Side-chain swaps in a minibinder against a bacterial MIP18 family-like domain-containing protein

Target sequence: MKMNKQEIAQFELNTLELLKNVMDPEIEINIVDLGLIYELYYDGDKKINVVMTFSTPSCPLGDTIKTNIQETIKQKYPNFTIDIDVVFHPQWNTAMVSEEGKRILGL

Starting binder sequence: GVHLRILVRVGDRVLEVRVDLARDEIGDYRYIYQKVRNFVRELRRMGFSEEDVEDGATLFYMLLRERVAQQ

Predicted complex (target, then binder):
């Protein structure tokens, strides 16, 4: 069955919402509200690509965050392939935090 | 900056959403996601059904991505 652009977009938004269950281990806020997810793409089948960053360039728990993203998505969508690309451009900064994230952090 | 005006059909209404982007925010899905989340909150406050909210948010996301990509 062929998914149209609207169905793909809705899936991408739902998946971004799901990732709010993944917390930054150093900052008590989820990675979506923290602004760490730069891009998310769904191919219409069983592949999701995530482009993300860390709040510090040498995040020692980066593998933990990536594992939590994999587990969170696969809990709802078993047998999906999730490719995660970590990038450092644009460099993360506090302006990338969502309005909800800013409220939580007192920014 | 870039000033976008996006018309979104939600239920039986057409809503105008104004989006202001700094030039360094173009192509940044973090910004797009924030705008969609704010739009969802506004739709719920206006009393739209959850079905209309979901459909409207999806349409807004698609239109915003397309407009940002054209910049």
């Amino acid at each position: 069955m062929k998914m149209n652009k609207q169905e793909i977009a809705q899936f991408e938004l739902n998946t971004l919402e799901l990732l709010k269950n993944v917390m930054d281990p150093e900052i008590e806020i989820n990675i979506v509200d923290l602004g760490l997810i730069y891009e998310l793409y769904y191919d219409g089948d069983k592949k999701i690509n995530v482009v993300m960053t860390f709040s510090t360039p040498s995040c020692p728990l980066g593998d933990t965050i990536k594992t939590n993203i994999q587990e969170t998505i696969k809990q709802k969508y078993p047998n999906f392939t999730i490719d995660i690309d970590v990038v450092f451009h644009p460099q993360w900064n506090t302006a990338m935090v969502s309005e909800e994230g800013k409220r939580i952090l007192g920014l | 900056g870039v000033h976008l005006r996006i018309l979104v059909r939600v239920g039986d209404r057409v809503l105008e959403v104004r989006v202001d982007l700094a030039r360094d925010e173009i192509g940044d899905y973090r910004y797009i996601y924030q705008k969609v989340r704010n739009f969802v909150r506004e739709l719920r406050r206006m009393g739209f059904s959850e079905e209309d909210v979901e459909d409207g948010a999806t349409l807004f996301y698609m239109l915003l991505r397309e407009r940002v990509a054209q910049q």

All structures and outcomes here are computed predictions about the binding interface, not measurements.

Step 1. Problem: R65V replaces an arginine in helix 2 of the starting binder, which has no reliable placement on the target. Is any binding benefit predicted? Solution: None. It is a predicted liability, and the starting design stays. The variant cannot be placed reliably either, so no contacts explain the loss.

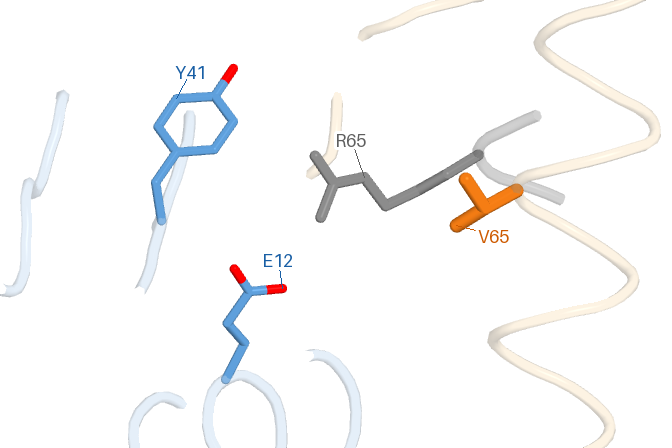
R65V with target Glu12 and Tyr41; in close-ups the old side chain is gray, the new one orange and the target's residues blue. These views use one predicted model apiece and draw its polar contacts as dashes; the description keeps to bonds found in a majority of the models.

Step 2. Problem: D28L replaces an aspartate in a binder loop, whose contacts are likewise uncertain. Would the variant be a stronger or a weaker candidate for binding? Solution: Stronger, the prediction suggests, and it becomes the best design so far. The binder now takes a definite position, with Leu28 against target Pro90. A nonpolar side chain probably suits the proline ring better than a charged one.

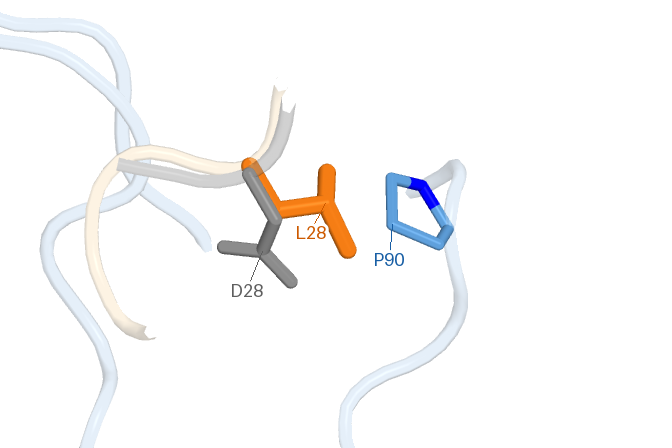
D28L shown with target Pro90.

Step 3. Problem: Y61M replaces a helix 2 tyrosine that rests on target Ala9 and Leu13 and hydrogen-bonds to Glu12. Would the variant bind more weakly or more strongly than the best design so far? Solution: More weakly, by prediction, so the swap is dropped. The binder's placement becomes uncertain. Flexible methionine may cover this face of the target helix less well than a broad, rigid ring.

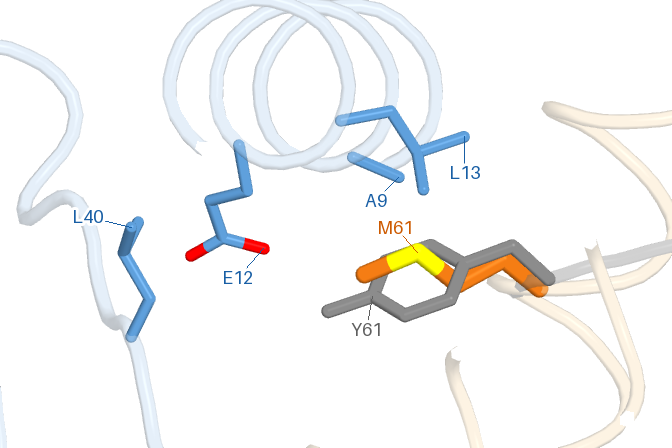
Y61M with target Ala9, Glu12, Leu13 and Leu40.

Step 4. Problem: R65E reverses the charge of binder Arg65, which forms a salt bridge with target Glu12 and leans on Tyr41. Is there any binding benefit? Solution: None. It is a large predicted liability, and arginine stays. No dependable bound arrangement remains, probably because the swap turns attraction to Glu12 into repulsion.

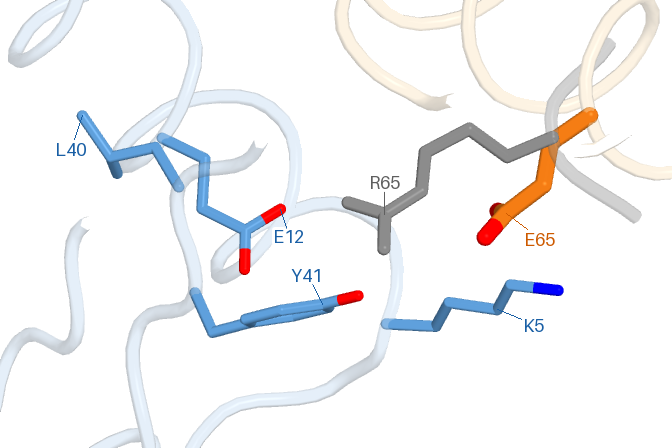
R65E with target Lys5, Glu12, Leu40 and Tyr41.

Step 5. Problem: R30P replaces an arginine early in binder helix 1 that touches target Tyr38 and Met96. Is the variant a stronger or a weaker binding candidate? Solution: Stronger, as modelled, and the swap is kept. Pro30 retains those contacts and adds target Gly35. Binder Leu28, Tyr31 and Tyr33 also gain contact with target Tyr38, Met96 and Lys20, respectively. Proline is often comfortable in a helix's first turn, and its compact ring may let its neighbors settle closer to the target.

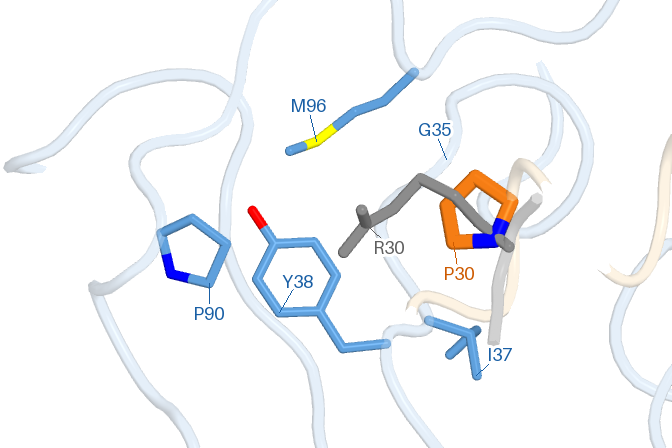
R30P with target Gly35, Ile37, Tyr38, Pro90 and Met96.

Step 6. Problem: L28M and P30W come together. Binder Leu28 touches target Tyr38 and Pro90, while Pro30 touches target Gly35, Tyr38 and Met96. Would binding be weaker or stronger than for the best design so far? Solution: Weaker is the prediction, and neither swap is kept. Met28 preserves leucine's contacts, but Trp30 holds only Met96. Binder Tyr31 leaves Met96, and binder Gln34 leaves target Glu99. Tryptophan may be too bulky here, though the swaps' effects cannot be separated.

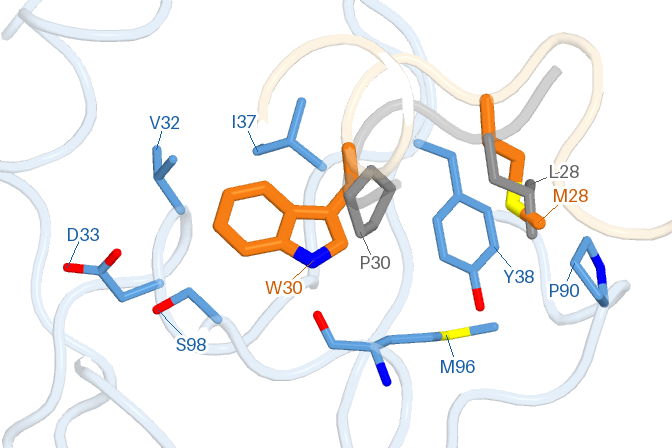
L28M and P30W with target residues including Tyr38, Pro90 and Met96.

Step 7. Problem: R37W replaces a helix 1 arginine that forms a salt bridge with target Asp33 but lies near the like charge of Lys20. Does it bring any binding benefit? Solution: No benefit and no harm are predicted, so it is not adopted. Trp37 finds no steady partner. Binder Gln34 trades target Glu99 for a hydrogen bond to the Ala95 backbone, and binder Tyr33 leaves target Leu13. Losing an attraction and a repulsion together may roughly cancel.

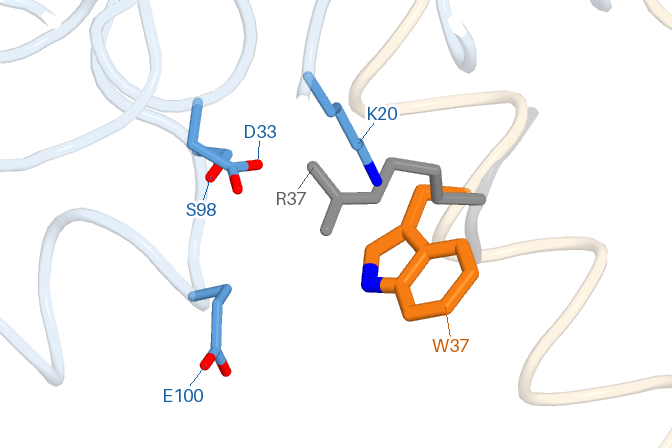
R37W with target Lys20, Asp33, Ser98 and Glu100.

Step 8. Problem: Y31L replaces a helix 1 tyrosine lying against target Ala95 and Met96. Would this make a stronger or a weaker binding candidate? Solution: Neither; it is modelled as about equivalent, and tyrosine stays. Leu31 only grazes Ala95. Binder Gln34 leaves target Glu99, touches Ser98 and hydrogen-bonds to the backbones of Met96 and Val97. Either the ring contributes little or this rearrangement compensates.

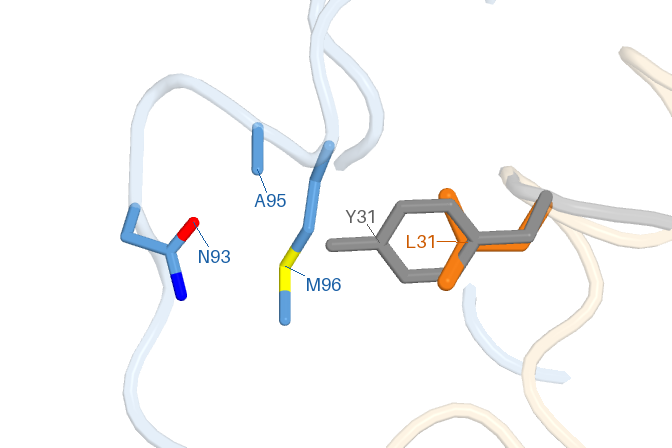
Y31L with target Asn93, Ala95 and Met96.

Step 9. Problem: Y31T puts a small polar residue in place of the same ring on target Ala95 and Met96. Would the variant bind more weakly or more strongly? Solution: Probably neither; predicted binding is roughly equal, and the swap is set aside. Thr31 makes no lasting contact, binder Gln34 gains target Ser98, and binder Tyr33 loses target Leu13. Together with Y31L, this suggests that position 31 carries little of the interface.

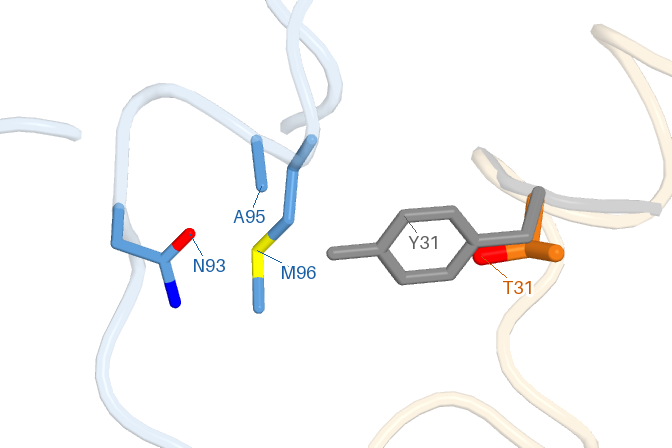
Y31T with target Asn93, Ala95 and Met96.

Step 10. Problem: Y61R replaces the binder tyrosine that covers target Ala9, Glu12 and Leu13 and hydrogen-bonds to Glu12. Is any binding benefit expected? Solution: None. It is a large predicted liability, and tyrosine stays. The binder no longer docks convincingly. Arginine could in principle pair with Glu12, but its charged tip is probably a poor cover for nonpolar Ala9 and Leu13.

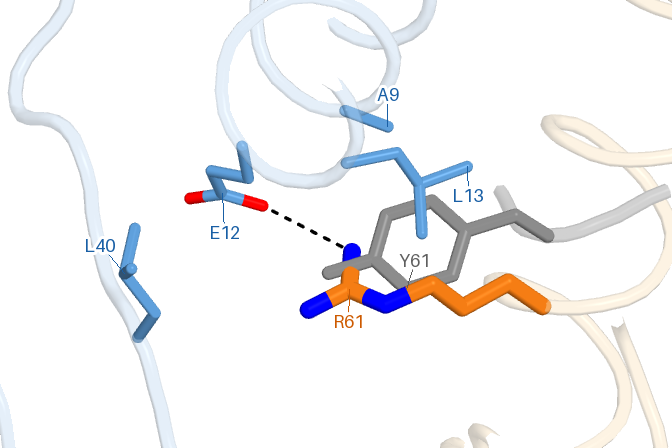
Y61R with target Ala9, Glu12, Leu13 and Leu40.

Step 11. Problem: R65Y and E66W change neighbors in binder helix 2, where Arg65 pairs with target Glu12 and Glu66 just brushes target Lys5. Is the variant a stronger or a weaker binding candidate? Solution: Much weaker, by prediction, and both swaps are dropped. Its position on the target is unresolved. Removing the Glu12 salt bridge is a plausible cause, although the added tryptophan may share the blame.

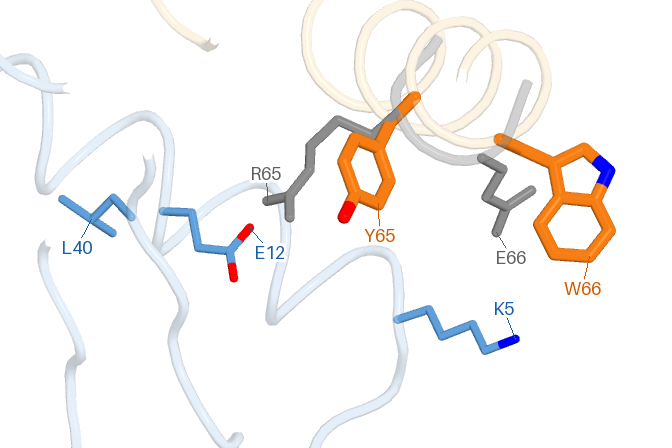
R65Y and E66W with target Lys5, Glu12 and Leu40.

Step 12. Problem: R37F replaces the binder arginine by target Asp33 and Lys20, and Y61V replaces the ring on target Ala9, Glu12 and Leu13. Would binding be weaker or stronger than for the best design so far? Solution: Weaker, as computed, so neither is kept. Phe37 meets target Val32, while Val61 retains Ala9 and Leu13 but loses Glu12. The binder shifts: its Ile26 and Tyr29 reach target His89, and Tyr29 also meets Pro90. Binder Leu28 loses its packing, and Tyr29 loses its backbone hydrogen bond to target Tyr38. Earlier losses at position 61 make valine the likelier cause, but it is not tested alone.

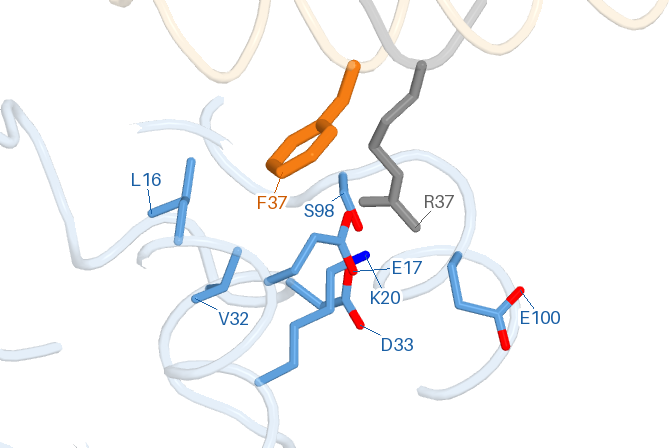
R37F with target residues including Lys20, Val32 and Asp33.

Step 13. Problem: R37M replaces the same arginine by target Asp33 and Lys20. Alongside it, T58S trims a helix 2 threonine that touches target Gln6, Ala9 and Gln10 and hydrogen-bonds to Gln10. Is there any binding benefit? Solution: Yes, a predicted benefit, and both swaps are carried forward. Met37 has no stable contact, while Ser58 hydrogen-bonds to Gln6 and rests against Gln10. Binder Pro30 gains target Ile37, binder Gln34 moves from target Glu99 to the Met96 and Val97 backbones, and binder Tyr61 loses its hydrogen bond to target Glu12. A better fit for serine or relief of repulsion from Lys20 could contribute; neither swap can be credited alone.

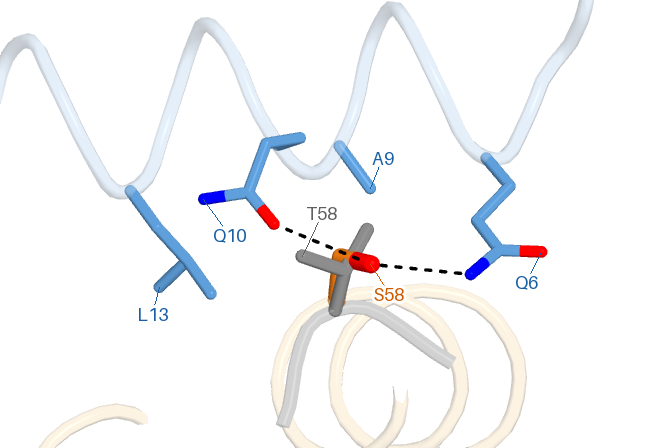
T58S with target Gln6, Ala9, Gln10 and Leu13.

Step 14. Problem: R65V returns, now in a design where binder Arg65 pairs with target Glu12 and lies against Tyr41. Is this a stronger or a weaker binding candidate? Solution: Far weaker, the prediction indicates, and arginine stays. Val65 has no consistent partner, binder Pro30 loses target Ile37, and binder Tyr33 loses target Leu13. Binder Glu54 and Tyr61 gain hydrogen bonds to target Gln10 and Glu12, respectively, and binder Ser58 meets target Ala9. These gains apparently cannot replace the salt bridge.

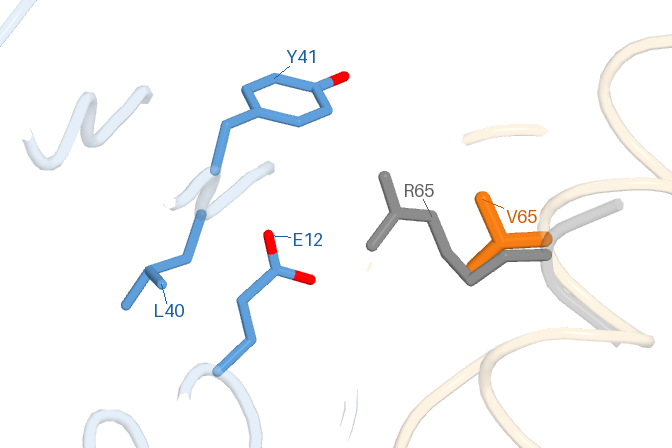
R65V with target Glu12, Leu40 and Tyr41.

Step 15. Problem: P30F replaces the binder proline nestled among target Gly35, Ile37, Tyr38 and Met96. Would the variant bind more weakly or more strongly? Solution: More weakly, as modelled, so proline stays. Phe30 touches only Met96. Binder Tyr29 loses its packing and hydrogen bond with target Leu40, and binder Tyr31 leaves Met96. As with tryptophan, a large ring probably keeps the start of helix 1 from seating closely.

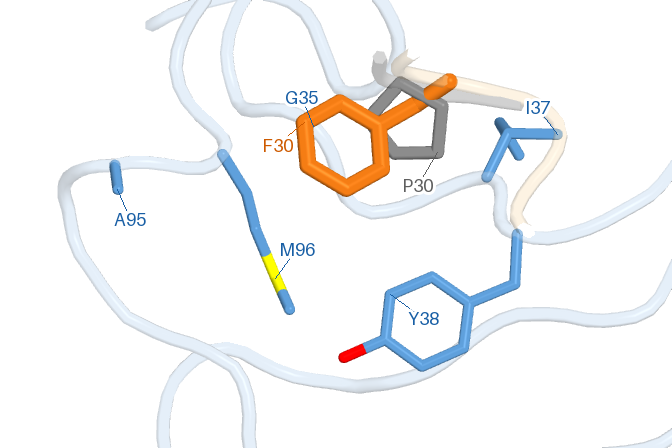
P30F with target Gly35, Ile37, Tyr38, Ala95 and Met96.

Step 16. Problem: Y29L replaces a helix 1 tyrosine that contacts target Leu16, Tyr38, Glu39 and Leu40. It also hydrogen-bonds to the Leu40 backbone, and its own backbone pairs with that of Tyr38. Is there any binding benefit from the swap? Solution: Yes, a large predicted benefit, giving a new best design so far. Leu29 gives up Leu40, gains target Ile37 and keeps the rest, including the backbone pairing. Binder Gln34 loses its hydrogen bond to target Met96. Leucine probably fits the nonpolar surface of Leu16 and Ile37 well enough to outweigh the lost hydrogen bonds.

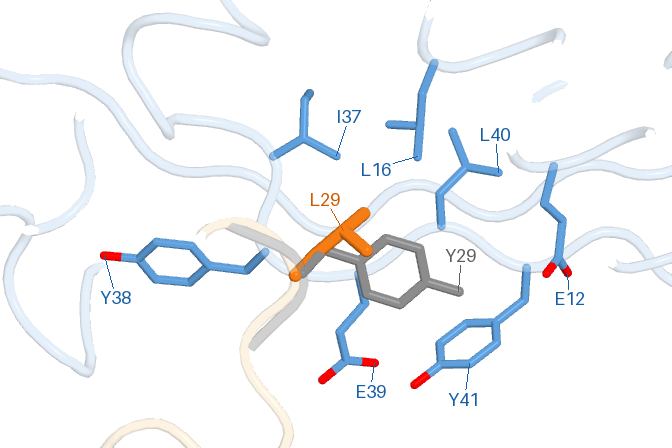
Y29L with target residues including Leu16, Ile37, Tyr38, Glu39 and Leu40.

Step 17. Problem: R65K puts lysine in place of the binder arginine that pairs with target Glu12 and touches Tyr41. Would this be a stronger or a weaker binding candidate? Solution: Neither; it seems equivalent in the prediction, and arginine stays. Lys65 keeps the salt bridge without touching Tyr41. A positive charge on a long side chain thus appears to be what matters here.

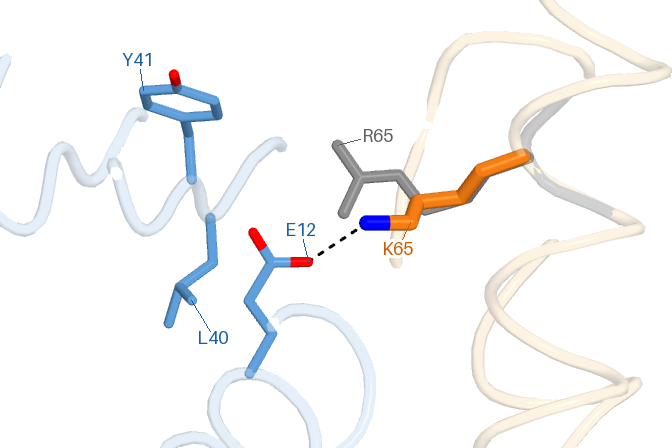
R65K with target Glu12, Leu40 and Tyr41.

Step 18. Problem: E54R and L59F both alter binder helix 2, where Glu54 skims target Gln10 and Leu59 rests on target Gln6. Would binding be weaker or stronger than for the best design so far? Solution: Probably neither; it is computed as roughly equal, and the swaps are not kept. Arg54 lies against Gln10 and Phe59 against Gln6, while binder Asp55 loses a hydrogen bond to Gln6. The positions may be tolerant, or gains and losses may offset each other.

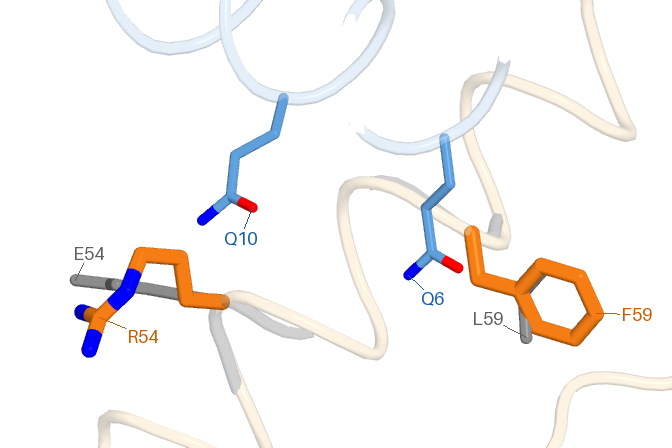
E54R and L59F with target Gln6 and Gln10.

Step 19. Problem: D55L replaces a helix 2 aspartate that hydrogen-bonds to target Gln6 through both its backbone and its side chain. Is any binding benefit expected? Solution: None. It is a large predicted liability, and aspartate stays. The variant has no trustworthy placement on the target. Leucine cannot make the side-chain hydrogen bond, but step 18 loses that bond without harm, so the contacts do not fully explain the drop.

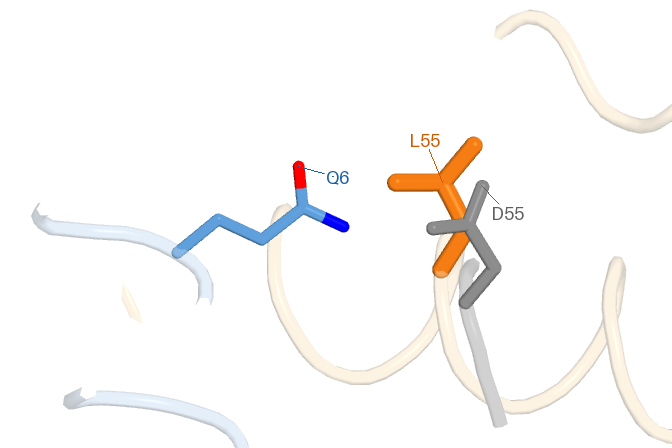
D55L laid onto the earlier design's pose, with target Gln6.

The best design overall comes from step 16 and carries D28L, Y29L, R30P, R37M and T58S. It is predicted to be a far better binder than the start, and its interface is modelled with confidence.

Final binder sequence: GVHLRILVRVGDRVLEVRVDLARDEIGLLPYIYQKVMNFVRELRRMGFSEEDVEDGASLFYMLLRERVAQQ

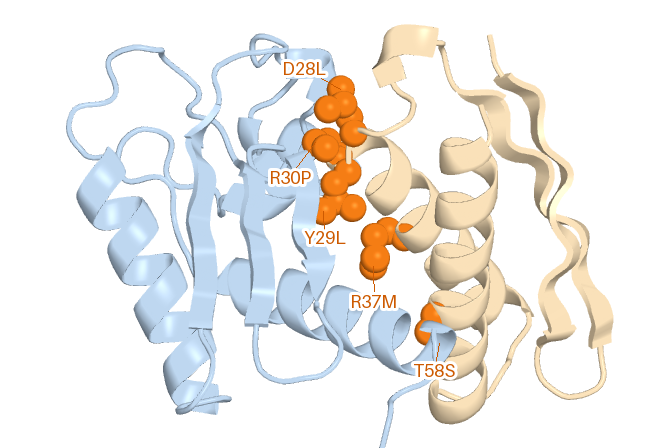
The whole final complex, with the target pale blue, the binder pale orange and the side chains that differ from the start as orange spheres.

Against this target, the predictions favor modestly sized nonpolar residues where the binder's loop enters helix 1. Leu28 lies on target Tyr38 and Pro90. Leu29 covers target Leu16 and Ile37 while pairing with the Tyr38 backbone, and Pro30 fits against target Gly35, Tyr38 and Met96. Farther along, binder Tyr33 and Val36 touch target Leu13, and binder Arg41 pairs with target Glu99, though no swap tests these positions.

On binder helix 2, the predictions favor tyrosine at 61 over target Ala9 and Leu13, and arginine or lysine at 65 to pair with target Glu12. Small polar residues suit the area around target Gln6 and Gln10: aspartate at 55 and serine at 58, the latter supported only in combination with Met37. Binder positions 31, 37, 54 and 59 appear more forgiving. The predictions argue against aspartate at 28, large aromatic rings at 29 or 30, leucine at 55, giving up the ring at 61, and removing or reversing the positive charge at 65.